# Substitutions in a nanobody against Cas2

The target was the bacterial CRISPR-associated endoribonuclease Cas2.

Target sequence: MFYVVSYDITDNKKRNKIIKYLESYGVRVQYSVFEAELNETQLNSLKRNLKKSINLNEDTIRIYPLCSECRKKIETIGIDKGSYYKKDFLIV

Starting nanobody, numbered sequentially along the chain: QVQLQESGGGLVQPGGSLRLSCAASGDVSSIILMGWYRQSPGKQRELVATISTDGGAVHVYSVKGRFTISRENAKNAWYLQMNSLKPEDTGVYYCHAALKSLGVSWGQGTQVTVSS

Predicted structure:
């Protein structure tokens, strides 16, 4: 199933580690937003490991399931370059 | 610490097939997700497919129905069967592992070239 993962993590070191980890599952589409196709096992593993890795009093991760028909209706205003964040300007 | 080594790349004609292999060594019990990425000329590295330790697999749309990720627990290995290859599939293919520690490990890459 398709998921949108949004995060707000205070500690820079933890945030960067979680970003690299999320890139194993999906694509970074905005500064704090990933999109991923996950089965149930991958979703449960992702949730378990993220819970262990954040400060539950300060940090937030939101996971939005998106059905196939709803996914087709996603609209983007402005630059739609999922790979934009993968380049990290330092590469280019 | 986990070390990954790819094999099985090469030159193939359009419509042909290749099977990529990834062998893991070191602390292999720490691996929770296995995957394949590719880097096409002039593009960033992109996810191709993933497989979890229970055998659940996910493929990106561009390869769905043509590529199949699989794993072999006894050999600490996973594979990418690539069928109906197109010139657009040309690139360096990397195996990848996500670890319990939230670390990641990468192979060195294997070249796949699809051309007549």
């Amino acid at each position: 199933m398709f998921y949108v993962v949004s995060y707000d993590i205070t500690d820079n070191k933890k945030r960067n580690k979680i970003i690299k980890y999320l890139e194993s599952y999906g694509v970074r589409v905005q500064y704090s937003v990933f999109e991923a196709e996950l089965n149930e096992t991958q979703l449960n593993s992702l949730k378990r490991n993220l819970k262990k890795s954040i400060n539950l009093n300060e940090d937030t991760i939101r996971i939005y399931p998106l059905c196939s028909e709803c996914r087709k209706k996603i609209e983007t205003i402005g630059i739609d370059k999922g790979s934009y964040y993968k380049k990290d300007f330092l590469i280019v | 610490q986990v070390q990954l080594q790819e094999s099985g790349g090469g030159l193939v004609q359009p419509g042909g097939s290749l099977r990529l292999s990834c062998a893991a060594s070191g602390d292999v019990s720490s691996i929770i997700l296995m995957g394949w990425y590719r880097q096409s000329p002039g593009k960033q590295r992109e996810l191709v497919a993933t497989i979890s330790t229970d055998g659940g697999a996910v493929h990106v749309y561009s390869v769905k129905g043509r590529f199949t990720i699989s794993r072999e627990n006894a050999k600490n290995a996973w594979y990418l069967q690539m069928n109906s290859l197109k010139p657009e599939d040309t690139g360096v293919y990397y195996c990848h592992a996500a670890l319990k520690s939230l670390g990641v490990s990468w192979g060195q890459g294997t070249q796949v070239t699809v051309s007549s």

All structures and binding outcomes here are computational predictions, and none came from an assay.

Candidate 1. The binder substitutions Ile32Lys in CDR1 and Ser101Pro in CDR3 worsened predicted binding. They added a positive charge to one loop and constrained the backbone of another. Neither this candidate nor the starting design had a reliable pose, so contacts could not explain the loss. The starting design remained the current lead.

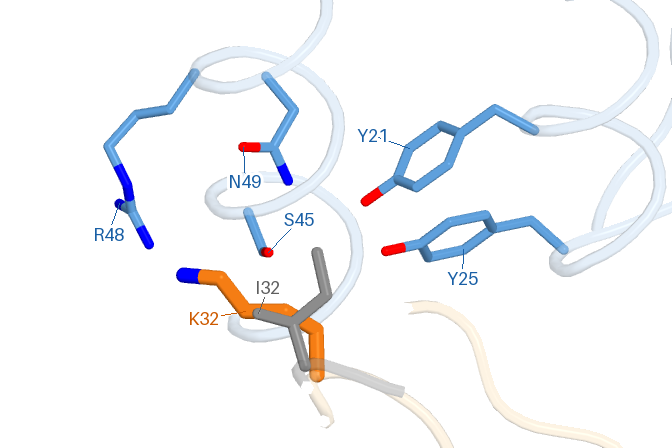
Ile32Lys near target Tyr21, Tyr25 and Asn49, with the old side chain gray, the new one orange and target residues blue, as in all close-ups. The close-ups each come from a single predicted structure, whose polar contacts are dashed; the text follows the consensus of the predictions, so the two can differ.

Candidate 2. The variant with Ala98Gln and Leu102Thr, both in CDR3, was expected to lose affinity. A small side chain became longer and polar, and a hydrophobic one became shorter. With the docking still uncertain, neither substitution could be singled out, and both were dropped.

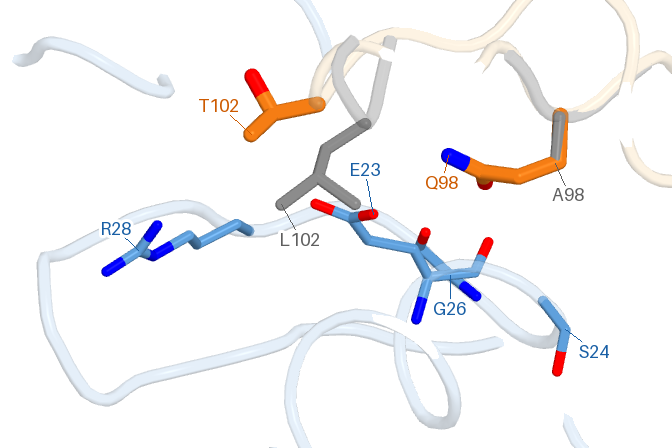
Leu102Thr and Ala98Gln near target Glu23, Ser24 and Arg28, with the old binder laid onto the new pose.

Candidate 3. Introduced into CDR1, Ile32Leu and Leu33Phe were a setback for predicted binding. Both positions stayed hydrophobic, with altered branching at 32 and an aromatic ring at 33, but no dependable binding mode emerged.

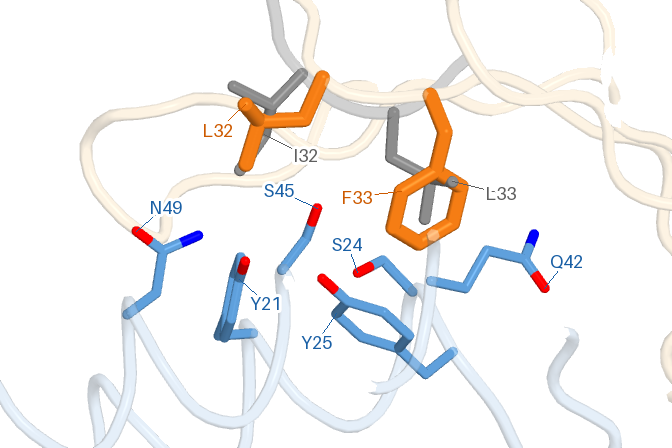
Leu33Phe and Ile32Leu near target Tyr21, Tyr25 and Gln42.

Candidate 4. Engineered into the current lead, Leu33Asp in CDR1 and Val58Ala in CDR2 loosened modelled binding. Each removed hydrophobic surface, and aspartate added a charge that is costly to bury. The pose was too uncertain to show whether either effect mattered.

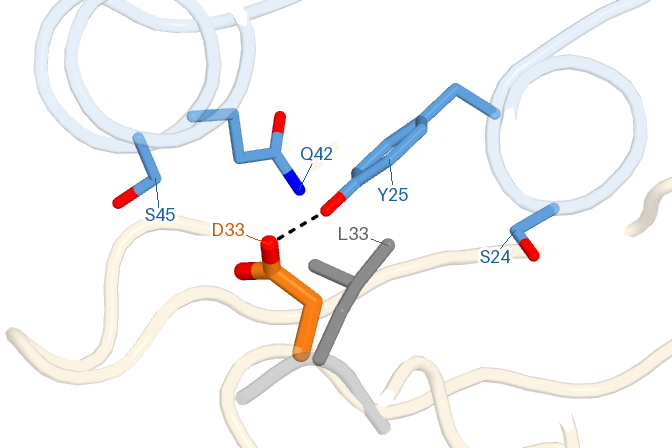
Leu33Asp near target Ser24, Tyr25 and Gln42.

Candidate 5. The variant with Ile32Val in CDR1 and His96Arg in CDR3 showed essentially unchanged predicted binding. Valine trimmed one carbon, while arginine replaced a ring with a long, charged chain. The pose remained unresolved, and the current lead was kept.

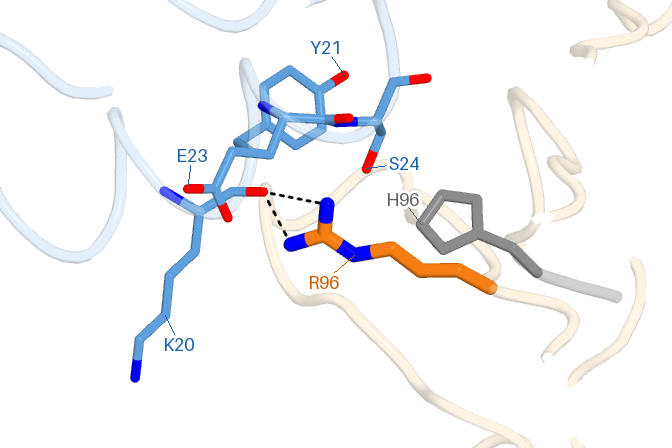
His96Arg near target Lys20, Glu23 and Ser24.

Candidate 6. Thr50Leu in CDR2 with Val104Gln in CDR3 reduced computed binding. The first gave up a hydroxyl able to form hydrogen bonds, and the second made a hydrophobic position polar. No trustworthy contacts were available to separate their effects.

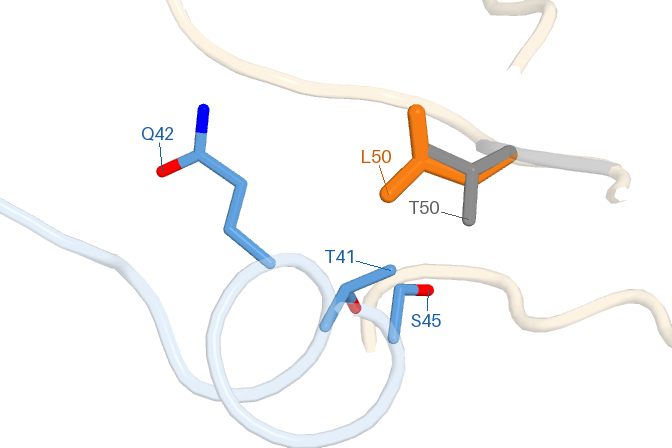
Thr50Leu near target Thr41, Gln42 and Ser45, with the old binder laid onto the new pose.

Candidate 7. For Gly56Thr and Ala57Asp in CDR2, the predicted verdict was weaker binding. Glycine permits backbone turns that threonine tolerates poorly, so loop strain was one possibility, although there was no settled pose against which to check it.

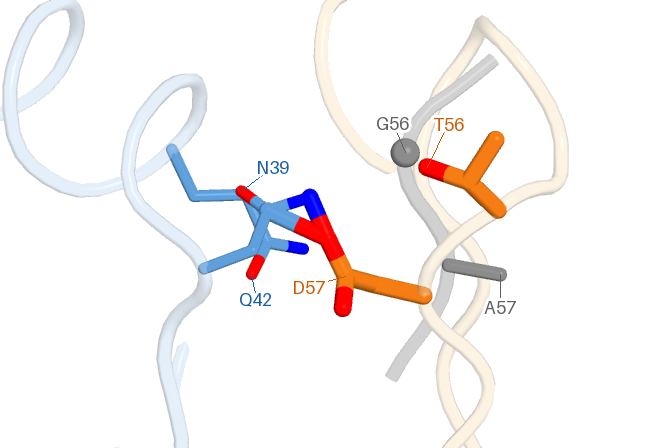
Ala57Asp and Gly56Thr near target Asn39 and Gln42.

Candidate 8. With Ile51Pro in CDR2 and Leu102Ile in CDR3, the binder was predicted to lose affinity. Proline removes a backbone hydrogen-bond donor and may have disturbed the strand entering CDR2, whereas isoleucine only moved a branch. The placement on the target stayed doubtful.

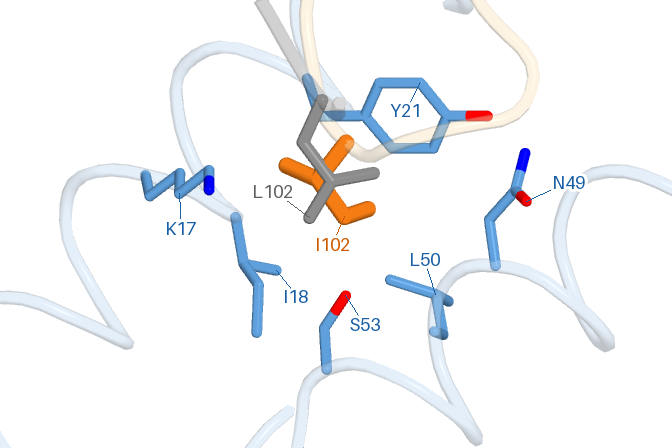
Leu102Ile near target Lys17, Ile18 and Tyr21.

Candidate 9. Ile32Phe in CDR1 and Gly103Glu in CDR3 together set predicted binding back. Both added bulk, and glutamate also put a charge at a flexible point in the loop. Without a credible pose, the cause remained open.

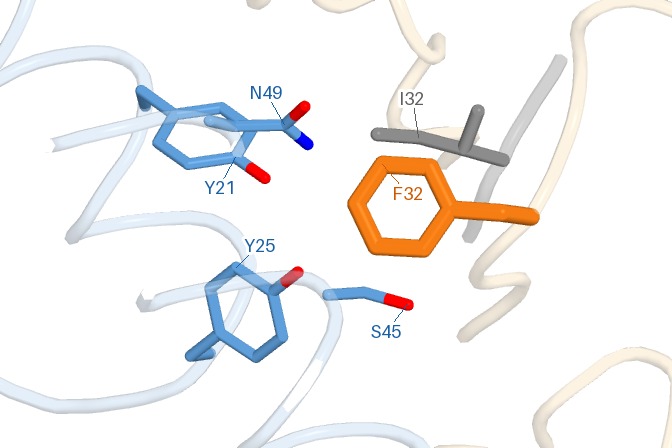
Ile32Phe near target Tyr21, Tyr25 and Asn49.

Candidate 10. Placed in the current lead, Leu33Arg in CDR1 and Ala98Gln in CDR3 loosened computed binding, and the docking was again unreliable. Gln98 had now appeared in two weaker candidates, though never alone.

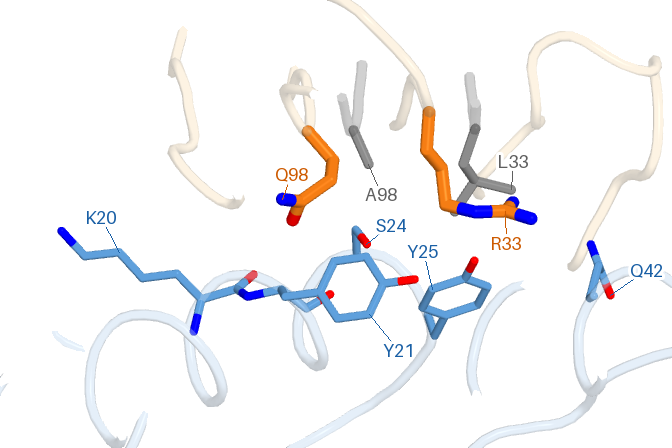
Leu33Arg and Ala98Gln near target Tyr21, Ser24 and Tyr25.

Candidate 11. The variant with Leu33Ile in CDR1 and Ser52Val in CDR2 showed poorer predicted binding. Both new side chains were hydrophobic and branched near the backbone, and a hydroxyl was lost at 52. No interface was defined well enough to explain the result.

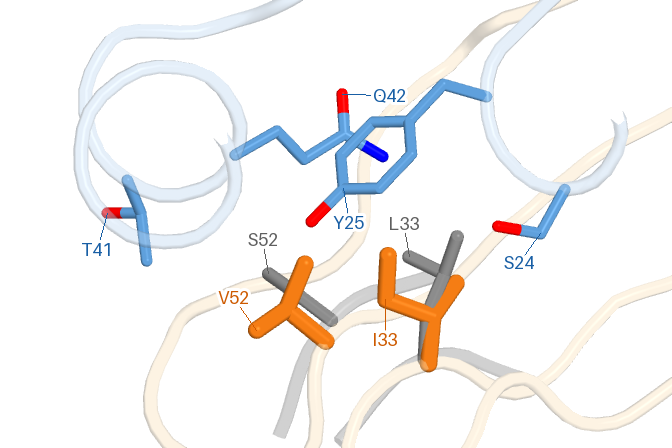
Leu33Ile and Ser52Val near target Tyr25, Thr41 and Gln42.

Candidate 12. Ile32Val with Leu33Asn, both in CDR1, improved predicted binding, and a credible pose appeared. Binder Asn33 hydrogen-bonded to the backbone of target Ser24 and to target Gln42, and rested against target Tyr25. Binder Val32 only grazed target Tyr21, Tyr25, Ser45 and Asn49. A short, neutral amide can both donate and accept hydrogen bonds, which plausibly suited this polar spot better than leucine. Val32 had brought no gain alongside Arg96 in candidate 5, which also pointed toward Asn33 without isolating it. Both substitutions were carried forward in the new current lead.

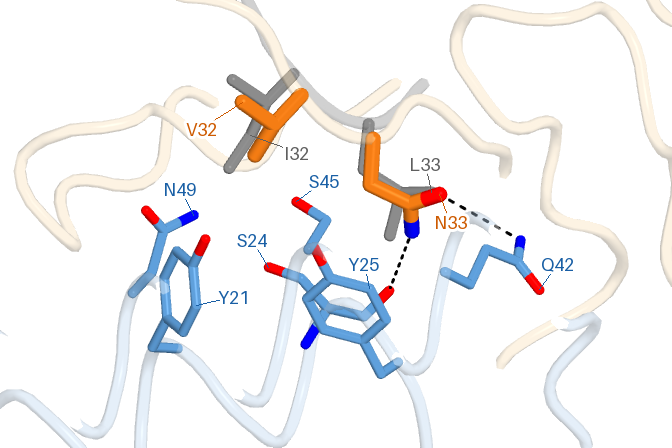
Leu33Asn and Ile32Val near target Ser24, Tyr25 and Gln42.

Candidate 13. For His96Phe and Ser101Asp in CDR3, the predicted verdict was much stronger binding. Binder Phe96 lay against target Ser24, as histidine had. At binder position 101, a backbone hydrogen bond to target Lys17 gave way to a faint contact. Neither local change explained the gain, but the pose shifted. In the binder's framework, Arg45 formed a salt bridge with target Glu23 and Gln44 settled against target Ser83 and Lys86, while binder Ala98 left target Tyr25. The benefit probably came from this reseating, and the candidate became the current lead.

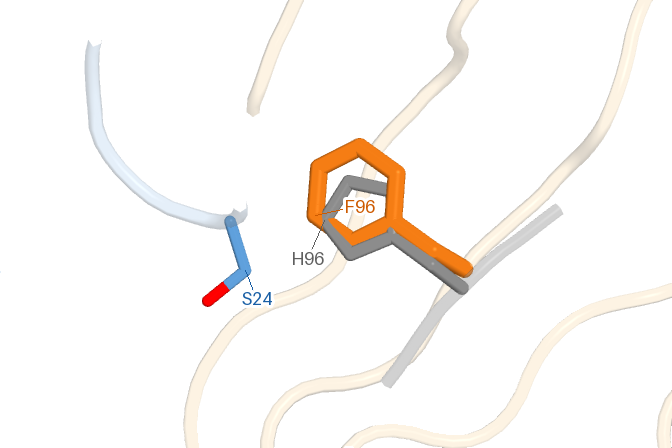
His96Phe beside target Ser24.

Candidate 14. The variant with Ile51Ser in CDR2 and Leu99Val in CDR3 was expected to lose affinity. Binder position 51 still just brushed target Gln42, and position 99 kept its backbone hydrogen bond to target Tyr21. Elsewhere, binder Tyr37 gained packing against target Glu23, but binder Gly56 lost its backbone hydrogen bond to target Asn39. The smaller side chains may have given the loops less support. Neither was kept.

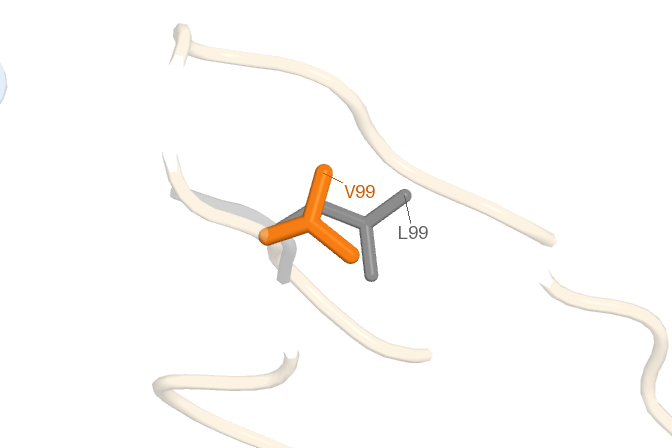
Leu99Val, with no target residue close enough to be drawn.

Candidate 15. Introduced together, Val32Asn in CDR1 and Gly103Ser in CDR3 were a setback for modelled binding. Binder Asn32 pressed against target Ser45 in place of valine's scattered light contacts, and position 103 traded a glancing contact with target Tyr21 for one with Lys17. Binder Leu99 lost its backbone hydrogen bond to target Tyr21, and binder Gln44 no longer packed against target Lys86. Replacing glycine may have reshaped CDR3, though Asn32 could also have contributed. The current lead stood.

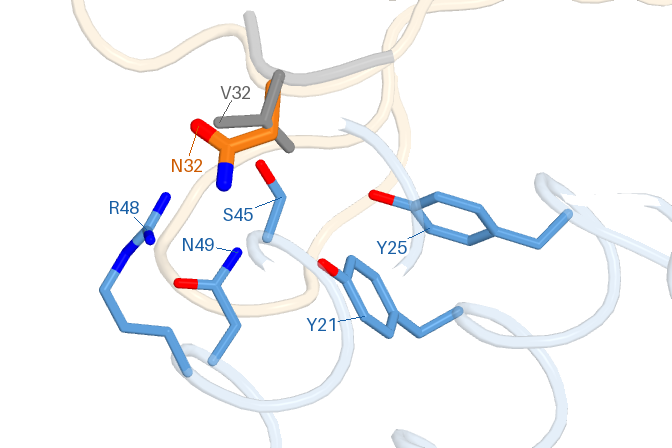
Val32Asn near target Tyr21, Ser45 and Asn49.

Candidate 16. Engineered into the current lead, Asp54Ser in CDR2 and the reversion Phe96His in CDR3 greatly loosened predicted binding. Binder Asp54 had both hydrogen-bonded to and packed against target Thr41, which the shorter serine scarcely reached. Binder His96 still met target Ser24, but the pose moved. The binder lost the Arg45 salt bridge to target Glu23, the Leu47 contact with target Gly26 and the Ser52 hydrogen bond to target Asn39, while its Ala98 returned to target Tyr25. This partly reversed candidate 13 even though Asp101 remained, suggesting that Phe96 helped set the pose. Ser54 might have shared the blame, and both substitutions were discarded.

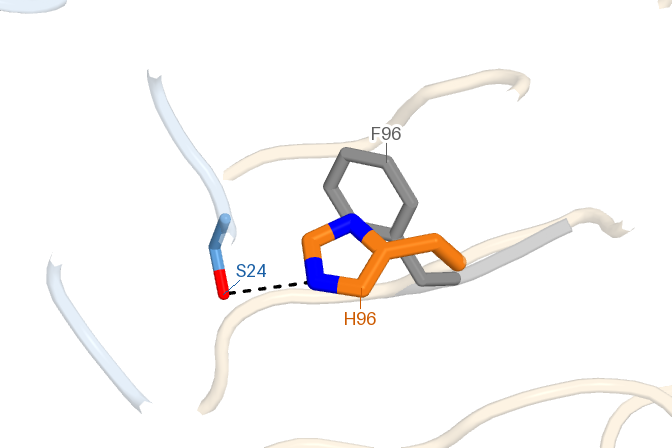
Phe96His beside target Ser24.

Candidate 17. The variant with Ser52Trp in CDR2 and Lys100Arg in CDR3 showed far poorer predicted binding, and its pose became unreliable. Binder Ser52 had hydrogen-bonded to target Asn39 while fitting against target Thr41 and Gln42, whereas binder Lys100 had only skimmed target Asn49. Tryptophan was probably too large for serine's snug polar site.

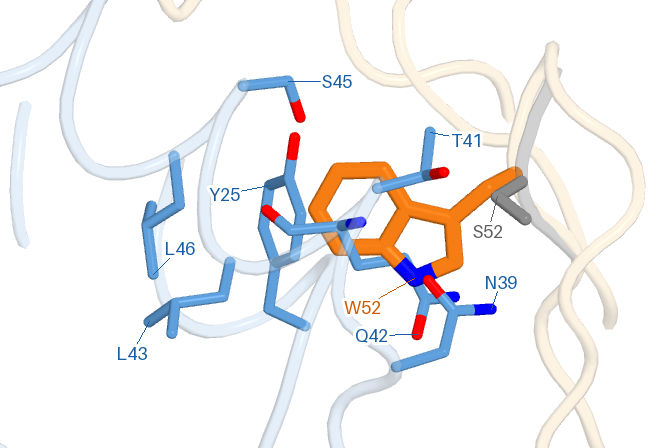
Ser52Trp near target Asn39, Thr41 and Gln42, with the variant laid onto the earlier design's pose.

Candidate 18. Asn33Gly in CDR1 with Lys100Arg in CDR3 sharply reduced computed binding and likewise left no dependable pose. Glycine had no side chain to replace the hydrogen bonds from binder Asn33 to target Ser24 and Gln42, or its packing against target Tyr25. That seemed the likelier cause, although Arg100 had now accompanied two large losses.

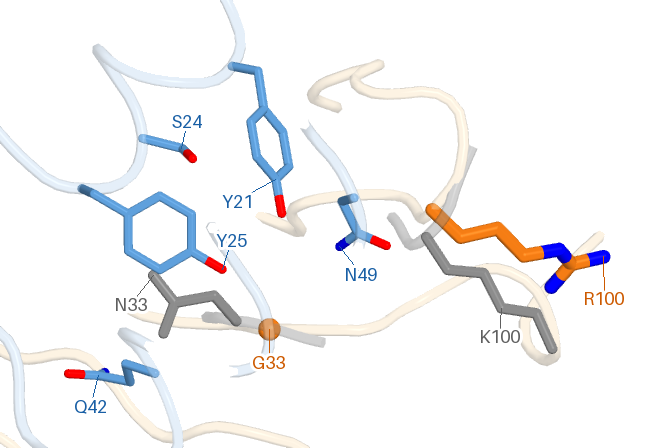
Asn33Gly and Lys100Arg near target Ser24, Tyr25, Gln42 and Asn49.

Candidate 19. For Gly56Asp in CDR2 and Lys100Arg in CDR3, the predicted verdict was weaker binding. Binder Asp56 kept the backbone hydrogen bond to target Asn39 and added packing there. Binder Arg100 lightly touched target Lys52 as well as Asn49, and binder Tyr37 gained packing against target Glu23. These added contacts did not explain the decline. Because the pose survived with Arg100 present, Trp52 and Gly33 were more likely behind the two preceding collapses. The current lead was retained.

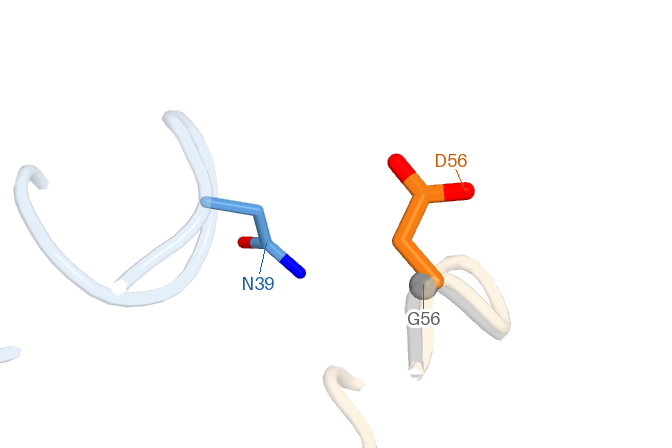
Gly56Asp beside target Asn39.

The best design overall was candidate 13, carrying Ile32Val, Leu33Asn, His96Phe and Ser101Asp. It was predicted to bind far better than the starting nanobody, with an interface modelled at moderate confidence.

Final sequence: QVQLQESGGGLVQPGGSLRLSCAASGDVSSIVNMGWYRQSPGKQRELVATISTDGGAVHVYSVKGRFTISRENAKNAWYLQMNSLKPEDTGVYYCFAALKDLGVSWGQGTQVTVSS

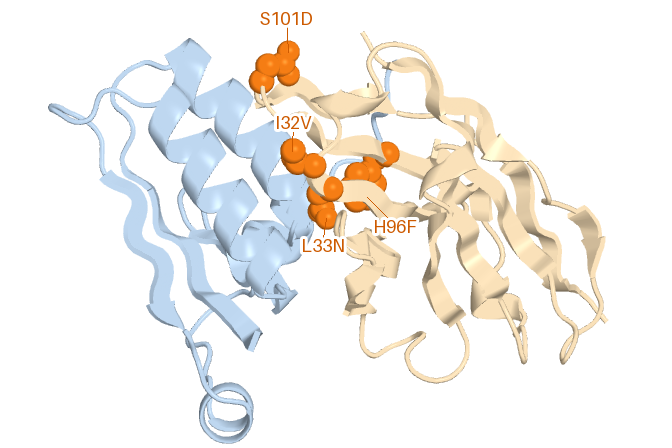
The whole final complex, with the target pale blue, the binder pale orange and the side chains that differ from the start shown as orange spheres.

Against this target, the predictions favored compact polar side chains in CDR1 and CDR2. Binder Asn33 linked target Ser24, Tyr25 and Gln42, while binder Thr50, Ser52 and Asp54 hydrogen-bonded to target Gln42, Asn39 and Thr41, respectively. In CDR3 they favored hydrophobic side chains along the target helix spanning Lys17 to Tyr25: binder Phe96 against target Ser24, and binder Ala98, Leu102 and Val104 around target Tyr21. The framework completed the interface, with the binder's positive Arg45 paired with target Glu23, its Trp106 against target Leu90, and its Gln44 against target Ser83 and Lys86.

The predictions argued against bulk at binder position 52, loss of the amide at 33, shortening Asp54, returning to histidine at 96, and replacing the glycines at 56 and 103. Because every substitution was tested in a pair, these single-position preferences remain inferences.